# Fitting a minibinder to the loops of phosphate propanoyltransferase

How can a helical protein grip a surface made mostly of loops? This site on bacterial phosphate propanoyltransferase mixes nonpolar proline and phenylalanine rings with exposed backbone groups and charged side chains. A binder must cover the nonpolar parts while replacing the hydrogen bonds that the polar parts make with water.

Target sequence: MAKQCARALHFNEPKCLTLEALSAEIPINVSAHHVHLSKEDFEELFGKGAKLTPGKPLYQPGQFAAKETVSLIGPKGRIDNVRILGPFRNKTQVEISCTEQFKLGLHAPIRDSGHLEGTPGIIIEGPKGRVELPEGVICAKRHIHMSPEEAEKFGLHDGDTVMVSIEGEGMERELIYGDVLIRVSPNYKLEMHVDTDEANAANFPRHAKGRIIQVHTRCSCGY

Starting minibinder, 63 residues: QNYSEEEIKELWEMYMEVWKKYAKMMGIKSEEELKKIVRNNFKEEQGEKAVETLDKILEDLSN

Here is the predicted structure of the unmutated complex.
Amino acid sequence: MAKQCARALHFNEPKCLTLEALSAEIPINVSAHHVHLSKEDFEELFGKGAKLTPGKPLYQPGQFAAKETVSLIGPKGRIDNVRILGPFRNKTQVEISCTEQFKLGLHAPIRDSGHLEGTPGIIIEGPKGRVELPEGVICAKRHIHMSPEEAEKFGLHDGDTVMVSIEGEGMERELIYGDVLIRVSPNYKLEMHVDTDEANAANFPRHAKGRIIQVHTRCSCGY
Amino acid sequence: QNYSEEEIKELWEMYMEVWKKYAKMMGIKSEEELKKIVRNNFKEEQGEKAVETLDKILEDLSN
């Protein structure tokens, strides 16, 4: 049975959010450029049998920033010392800011993580080799991770979009993000993700928090 | 990507090691609960074929 996704813009639906959602202070992660690698691509870059070395744990459970880094090589330029996030995925994904696409000389569409069909490729370089990635370069769509329990408390569902106000001591200019995608998984912990361009637009301090203020769209799949 | 059983086992061990560091903080109280969460994450990141192989490996180890 196909899912139905009702596409209605509901700016004036205050009863779509619970009191818990309106009062929540959502941690914000500013995601600089990074890659997620398949095991195969990692071995091509670092040698067969090489192991990815966990460094800093991430706020999202079960994820880490590795100690190893790679270079991205595009038609017009390169970016060195790009972080690898682990554990391995089944498909290599390269995430950059929209500004960085111009440095590399490619077009990086805005995509949700894991939605790589038709995206451009790039050369990835490690100490032991290179991978000519045929697709997988994106600018990540801004989103909020939450658990099913958190989503239920907030009156939200996977695939909804919301409007988020950025709050914090030392805010110098006001910003509300629209079309913030809600992603729900038992593996997630409440955290908003934006890229460096988005963070710089608000110039918000490191301790700023997001507050969901309105449901933007409800997704019931299909339309 | 068709990983061998040994490769799937190595991937699973990596996922389990990372997640074990979070179990206490997240209030995960049993190994069974932890494995369920980690299996879901493994499925999300590695796909259905990898999980099918993982399930065979885990079933064999339970004997």

All structures and binding outcomes here are computed, and none is measured. Each variant carries two replacements in the binder and is compared with the best design so far.

## The central loops

Q: What happens when Y15L and W19Y are made in helix 1 of the starting design?

A: The pair is predicted to impair binding, and the starting design stays. Binder Tyr15 rests against target Pro87 and hydrogen-bonds to the Phe88 backbone, while binder Trp19 covers target Pro61, Gly62 and Asn187. The variant cannot be placed reliably. Leucine has no hydroxyl and tyrosine offers a smaller ring surface than tryptophan, so either change could be responsible.

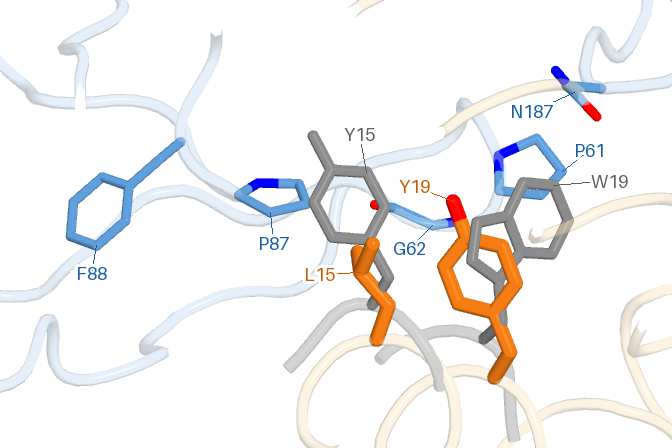
Y15L and W19Y laid onto the earlier pose near target Pro61, Pro87 and Phe88, with old side chains gray, new ones orange and target residues blue. Each close-up shows one of several predicted models, with close polar atoms joined by dashes; only those that persist from model to model count as bonds in the text.

Q: How do N41Q and E45N, both in helix 2, fare?

A: They are computed to be favorable, and both are carried forward. Binder Asn41 lay against target Asn187, whereas the longer Gln41 hydrogen-bonds to the backbone of target Gly62. Binder Asn45 gives up glutamate's salt bridge with target Arg89, but still touches it and keeps a backbone-to-backbone hydrogen bond with Asn90. Binder Asn40 also gains a hydrogen bond to target Ser185. The new bonds may outweigh a salt bridge that water probably weakens.

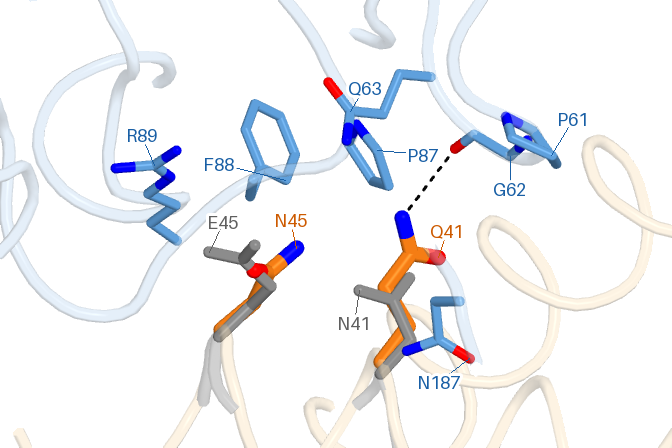
N41Q and E45N beside target Gly62, Arg89 and Asn187.

Q: What is the effect of V18E and M26V in helix 1?

A: They are expected to hurt greatly and are discarded. Binder Val18 sits against target Gly62 and Phe64, and binder Met26 against target Pro61. No dependable pose emerges for the variant. Burying a carboxylate on this nonpolar patch is probably costly, and the short valine may also fail to reach the proline.

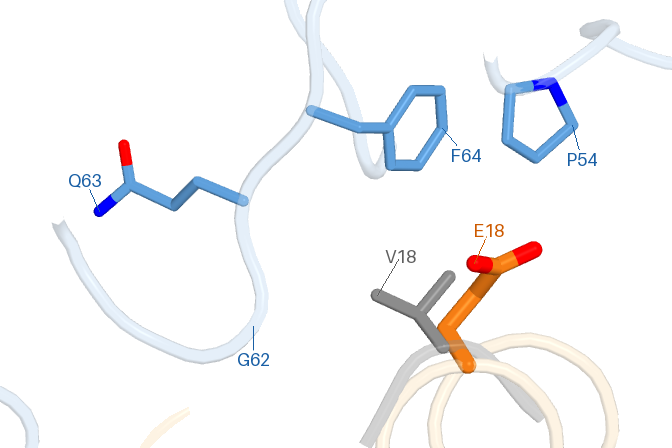
V18E laid onto the earlier pose, with target Gly62, Gln63 and Phe64.

Q: What follows from Q41T and N45S?

A: This variant is far inferior by the score, so Gln41 and Asn45 remain. Its placement is too uncertain to read contacts from. Threonine is probably too short for the bond that binder Gln41 makes to target Gly62, and serine offers less surface to target Arg89. Both stay polar, which suggests that polarity alone is not enough.

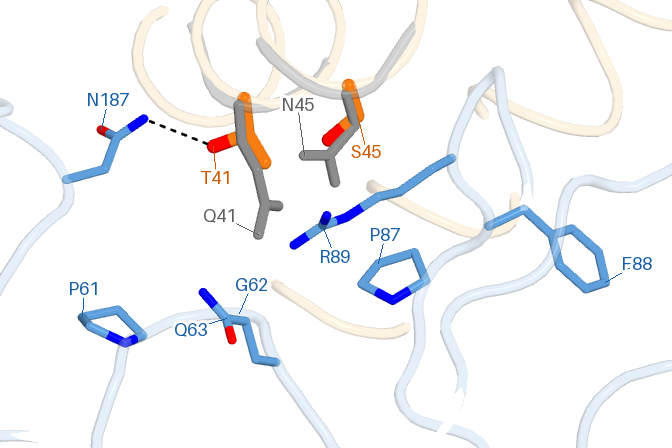
Q41T and N45S near target Gly62, Phe88 and Arg89.

Q: How does the design respond to E44T and Q46Y in helix 2?

A: The replacements are predicted to be harmful and are dropped. Binder Glu44 hydrogen-bonds to target Ser185. Binder Gln46 lies along target Arg89 and Asn90, with hydrogen bonds to Asn90 and the Phe88 backbone. The variant has no trustworthy pose, but threonine's shorter reach or tyrosine's bulk could disturb this network.

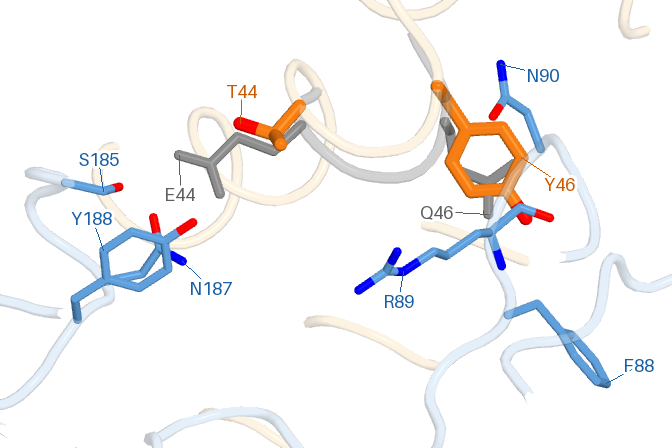
E44T and Q46Y near target Phe88, Arg89, Asn90 and Ser185.

## Along helix 1 and around target Phe88

Q: What do M14Q and K21Y do?

A: Together they are predicted to improve binding, and both join the best design so far. Binder Lys21 had no lasting contact, but Tyr21 lies on target Pro57, and aromatic faces generally pair well with proline rings. Binder Gln41 also settles against target Gly62.

There are losses too. Binder Met14 touched target Leu52, Phe64, Pro87 and Phe88, whereas Gln14 only grazes Lys51, Leu52 and Phe64. Binder Trp19 leaves target Asn187. The new ring contact is a plausible source of the gain, though neither replacement is tested alone.

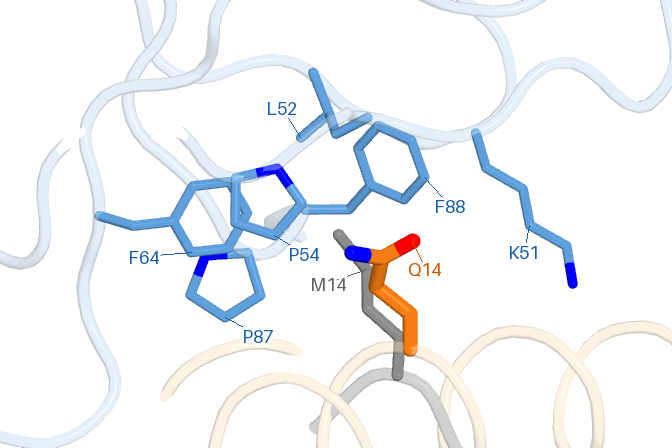
M14Q among target Lys51, Leu52, Phe64 and Phe88.

Q: Where do Q1N, at the binder's N-terminus, and L11F lead?

A: They are computed to be strongly unfavorable and are not kept. Binder Gln1 touched target Asn90, and Asn1 hydrogen-bonds to its backbone. Binder Phe11 meets target Lys39 and Phe88, just as Leu11 did. These contacts do not explain the drop, although the larger, rigid ring may fit less comfortably.

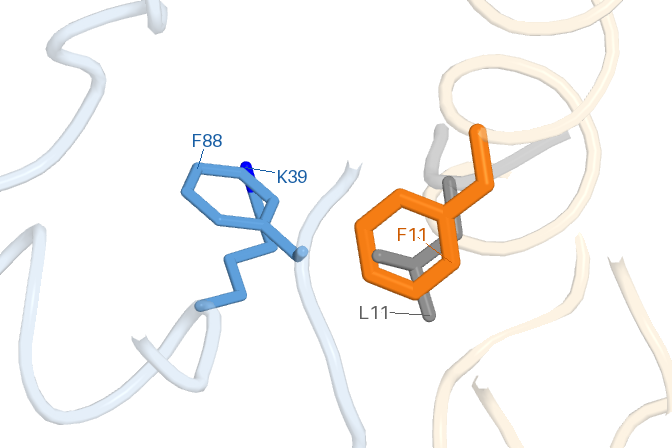
L11F beside target Lys39 and Phe88.

Q: What comes of pairing Y22H in helix 1 with Q46L in helix 2?

A: The variant is superior by the score and becomes the best design so far. Binder Tyr22 covered target Pro57, Pro61 and Gly62 and hydrogen-bonded to the backbone at Leu58 and Gln63. His22 keeps both prolines and bonds to the backbone at Leu58 and Gly62, so a compact polar ring seems to suit this loop.

Binder Leu46 loses glutamine's hydrogen bonds but stays against target Arg89 and Asn90. Binder Trp19, Gln41 and Glu44 all gain contact with target Asn187, while binder Leu11 loses target Lys39. The benefit may therefore come from a small reseating of the whole binder.

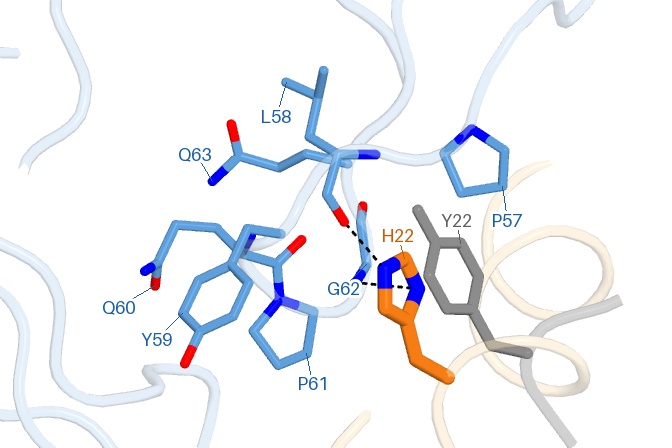
Y22H in the target loop containing Pro57, Leu58, Pro61 and Gly62.

## The edges of the interface

Q: How do M25E in helix 1 and N40Y in helix 2 compare with that design?

A: They are expected to hurt, and neither is adopted. Binder Met25 had no steady partner, and Glu25 forms a salt bridge with target Lys189. However, binder Asn40 hydrogen-bonded to target Ser185 and Asn187, and Tyr40 retains only the contact with Pro186. Binder Glu44 also loses its bond to Asn187. The added charge pair apparently cannot repay the damaged network.

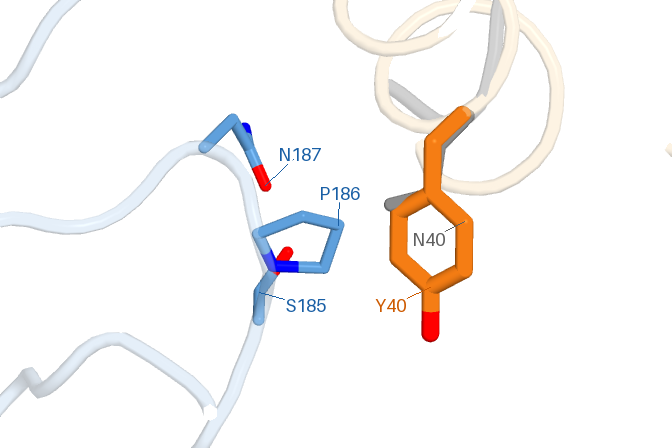
N40Y next to target Ser185, Pro186 and Asn187.

Q: What is the result of Y3L, in the binder's opening loop, with L46Y?

A: The combination is predicted to impair binding and is set aside. Binder Tyr3 only brushed target Glu40, Arg89 and Asn90, and Leu3 holds no contact. Binder Tyr46 keeps leucine's partners and adds hydrogen bonds to the target backbone at Phe88 and Arg89. Yet binder Glu7 loses target Lys39, binder Asn40 loses its bond to target Ser185, and binder Asn45 no longer packs against target Arg89. The ring may gain its bonds by displacing other contacts.

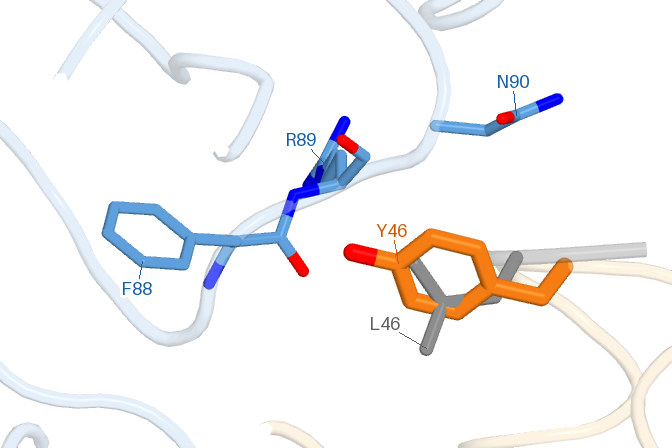
L46Y beside target Phe88, Arg89 and Asn90.

Q: What about E7D and M16R in helix 1?

A: They are predicted to be harmless but bring no clear gain, so they are not retained. Binder Asp7 touches target Lys39 as Glu7 did, preserving an acid near the lysine. Neither methionine nor arginine at binder position 16 engages the target steadily, which probably explains the tolerance there.

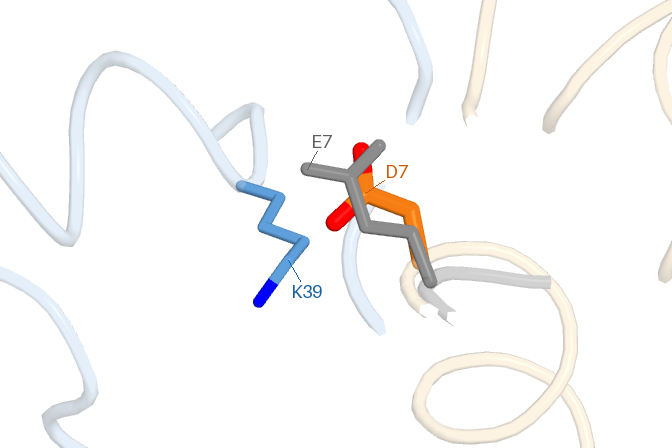
E7D next to target Lys39.

Q: How does the binder fare with Y3F and E10K?

A: The pair is computed to be highly unfavorable and is rejected. Binder Phe3 loses tyrosine's faint contacts. Binder Glu10 formed a salt bridge with target Lys39, whereas Lys10 has no partner and probably repels it. Binder Glu7 loses that lysine too, and binder Gln14 loses target Phe88, which it had come to touch. A new contact between binder His22 and target Gly62 appears to compensate little.

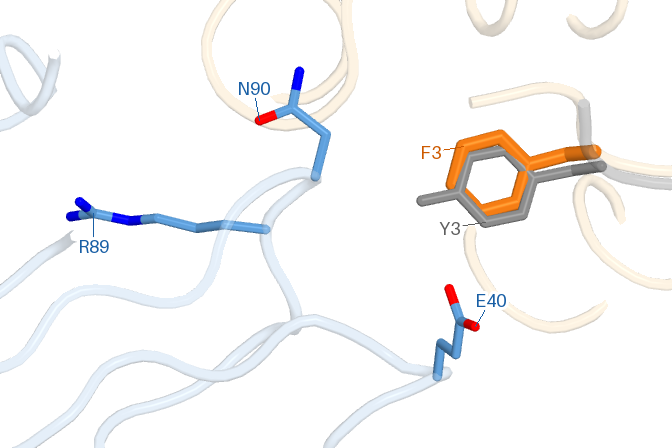
Y3F near target Glu40, Arg89 and Asn90.

## The phenylalanine patch and its neighbors

Q: What do Q14L and L46F bring?

A: They are predicted to be very harmful, so Gln14 and Leu46 stay. In the best design so far, binder Gln14 lies against target Phe64, Pro87 and Phe88 and hydrogen-bonds to the Phe88 backbone. Leu14 keeps the packing but cannot make that side-chain bond. Binder Phe46 adds contact with target Phe88, while binder Asn45 again slips off target Arg89. An unpartnered backbone group, crowding by the ring, or both may be to blame.

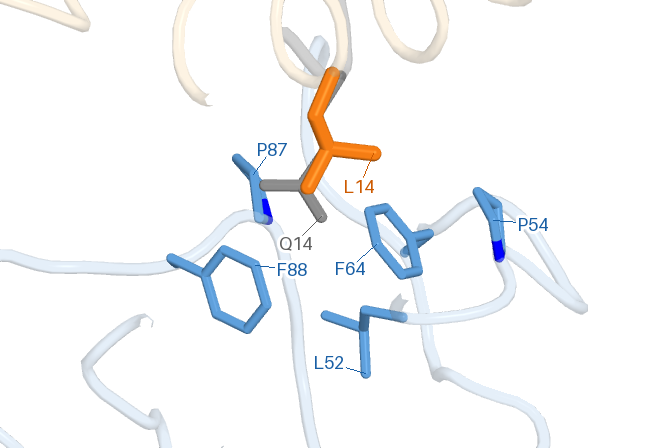
Q14L among target Phe64, Pro87 and Phe88.

Q: What changes with Y21E and Q41F?

A: The variant is much inferior by the score and goes no further. Binder Glu21 scarcely reaches target Pro57, which tyrosine covered. Binder Phe41 extends its contacts to target Gln63 and Pro87 but forfeits the hydrogen bond to Gly62. Binder Gln14 also loses target Pro87 and Phe88, suggesting that the ring intrudes between helix 1 and the target.

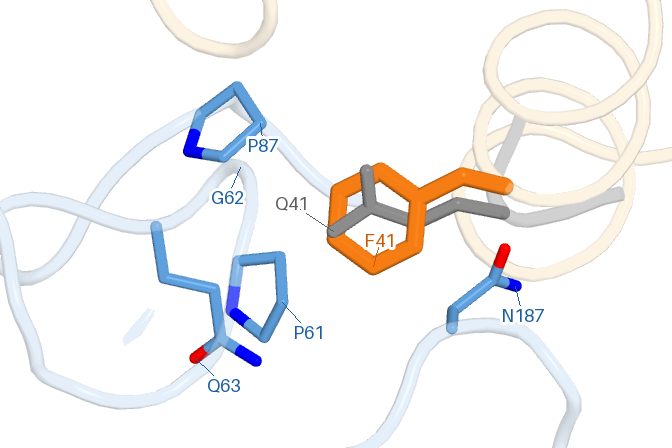
Q41F among target Gly62, Gln63, Pro87 and Asn187.

Q: What is the outcome of E7N and E10G in helix 1?

A: They are expected to hurt badly and are left out. Binder Asn7 still touches target Lys39, but Gly10 cannot form the salt bridge, and glycine tends to destabilize helices. Binder Gln14 loses target Phe88, and binder Gln41 shifts its hydrogen bond from the target's Gly62 backbone to that of Pro61. As with E10K, losing the acid may loosen helix 1.

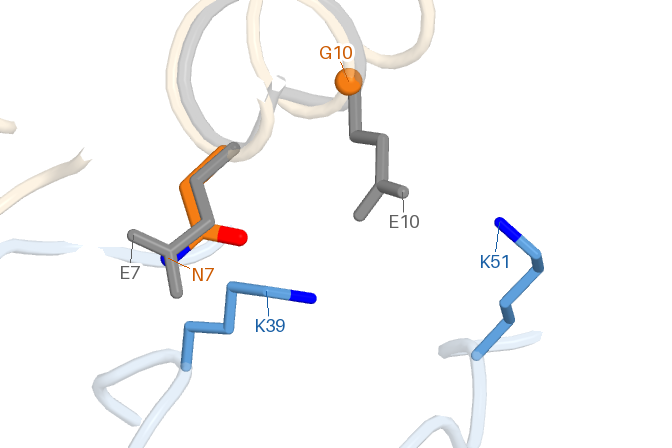
E7N and E10G near target Lys39 and Lys51.

## What this target wants

The best design overall carries M14Q, K21Y, Y22H, N41Q, E45N and Q46L. It is predicted to bind far better than the start, and its modelled interface is confident.

Final sequence: QNYSEEEIKELWEQYMEVWKYHAKMMGIKSEEELKKIVRNQFKENLGEKAVETLDKILEDLSN

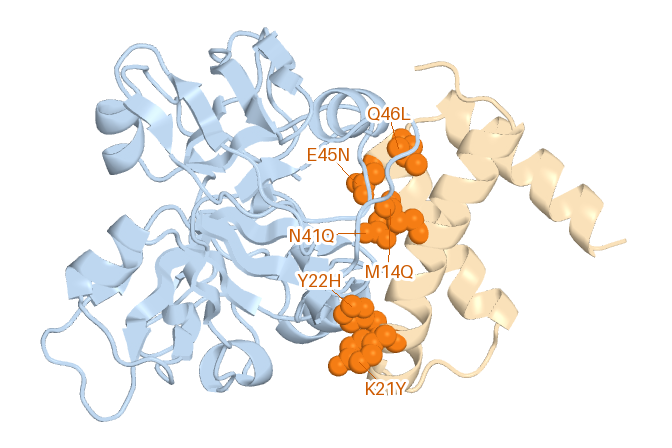
The final complex, with the target pale blue, the binder pale orange and side chains that differ from the start as orange spheres.

Because replacements come in pairs, each positional preference is an inference. On helix 1, the predictions favor rings against the target's prolines: binder Tyr15 on Pro87, Trp19 on Pro61, Tyr21 on Pro57, and His22 on both Pro57 and Pro61. Nonpolar binder Leu11, Val18 and Met26 cover target Phe88, Phe64 and Pro61 respectively. An acid at binder position 10 pairs with target Lys39, and position 7 accepts either acid.

The predictions also favor polar groups that reach the target's backbone: binder Gln14 and Tyr15 at Phe88, and binder His22 and Gln41 at Gly62. On helix 2, Asn40 and Glu44 supply hydrogen bonds to target Ser185 and Asn187, while Asn45 and the moderately sized Leu46 lie along target Arg89 and Asn90.

The computed outcomes argue against aromatic rings at binder positions 11, 40, 41 and 46, acids at 18 and 21, shortening the polar side chains at 41 and 44, and removing the acid at 10. Extra contacts are a poor guide when they come at the cost of existing hydrogen bonds.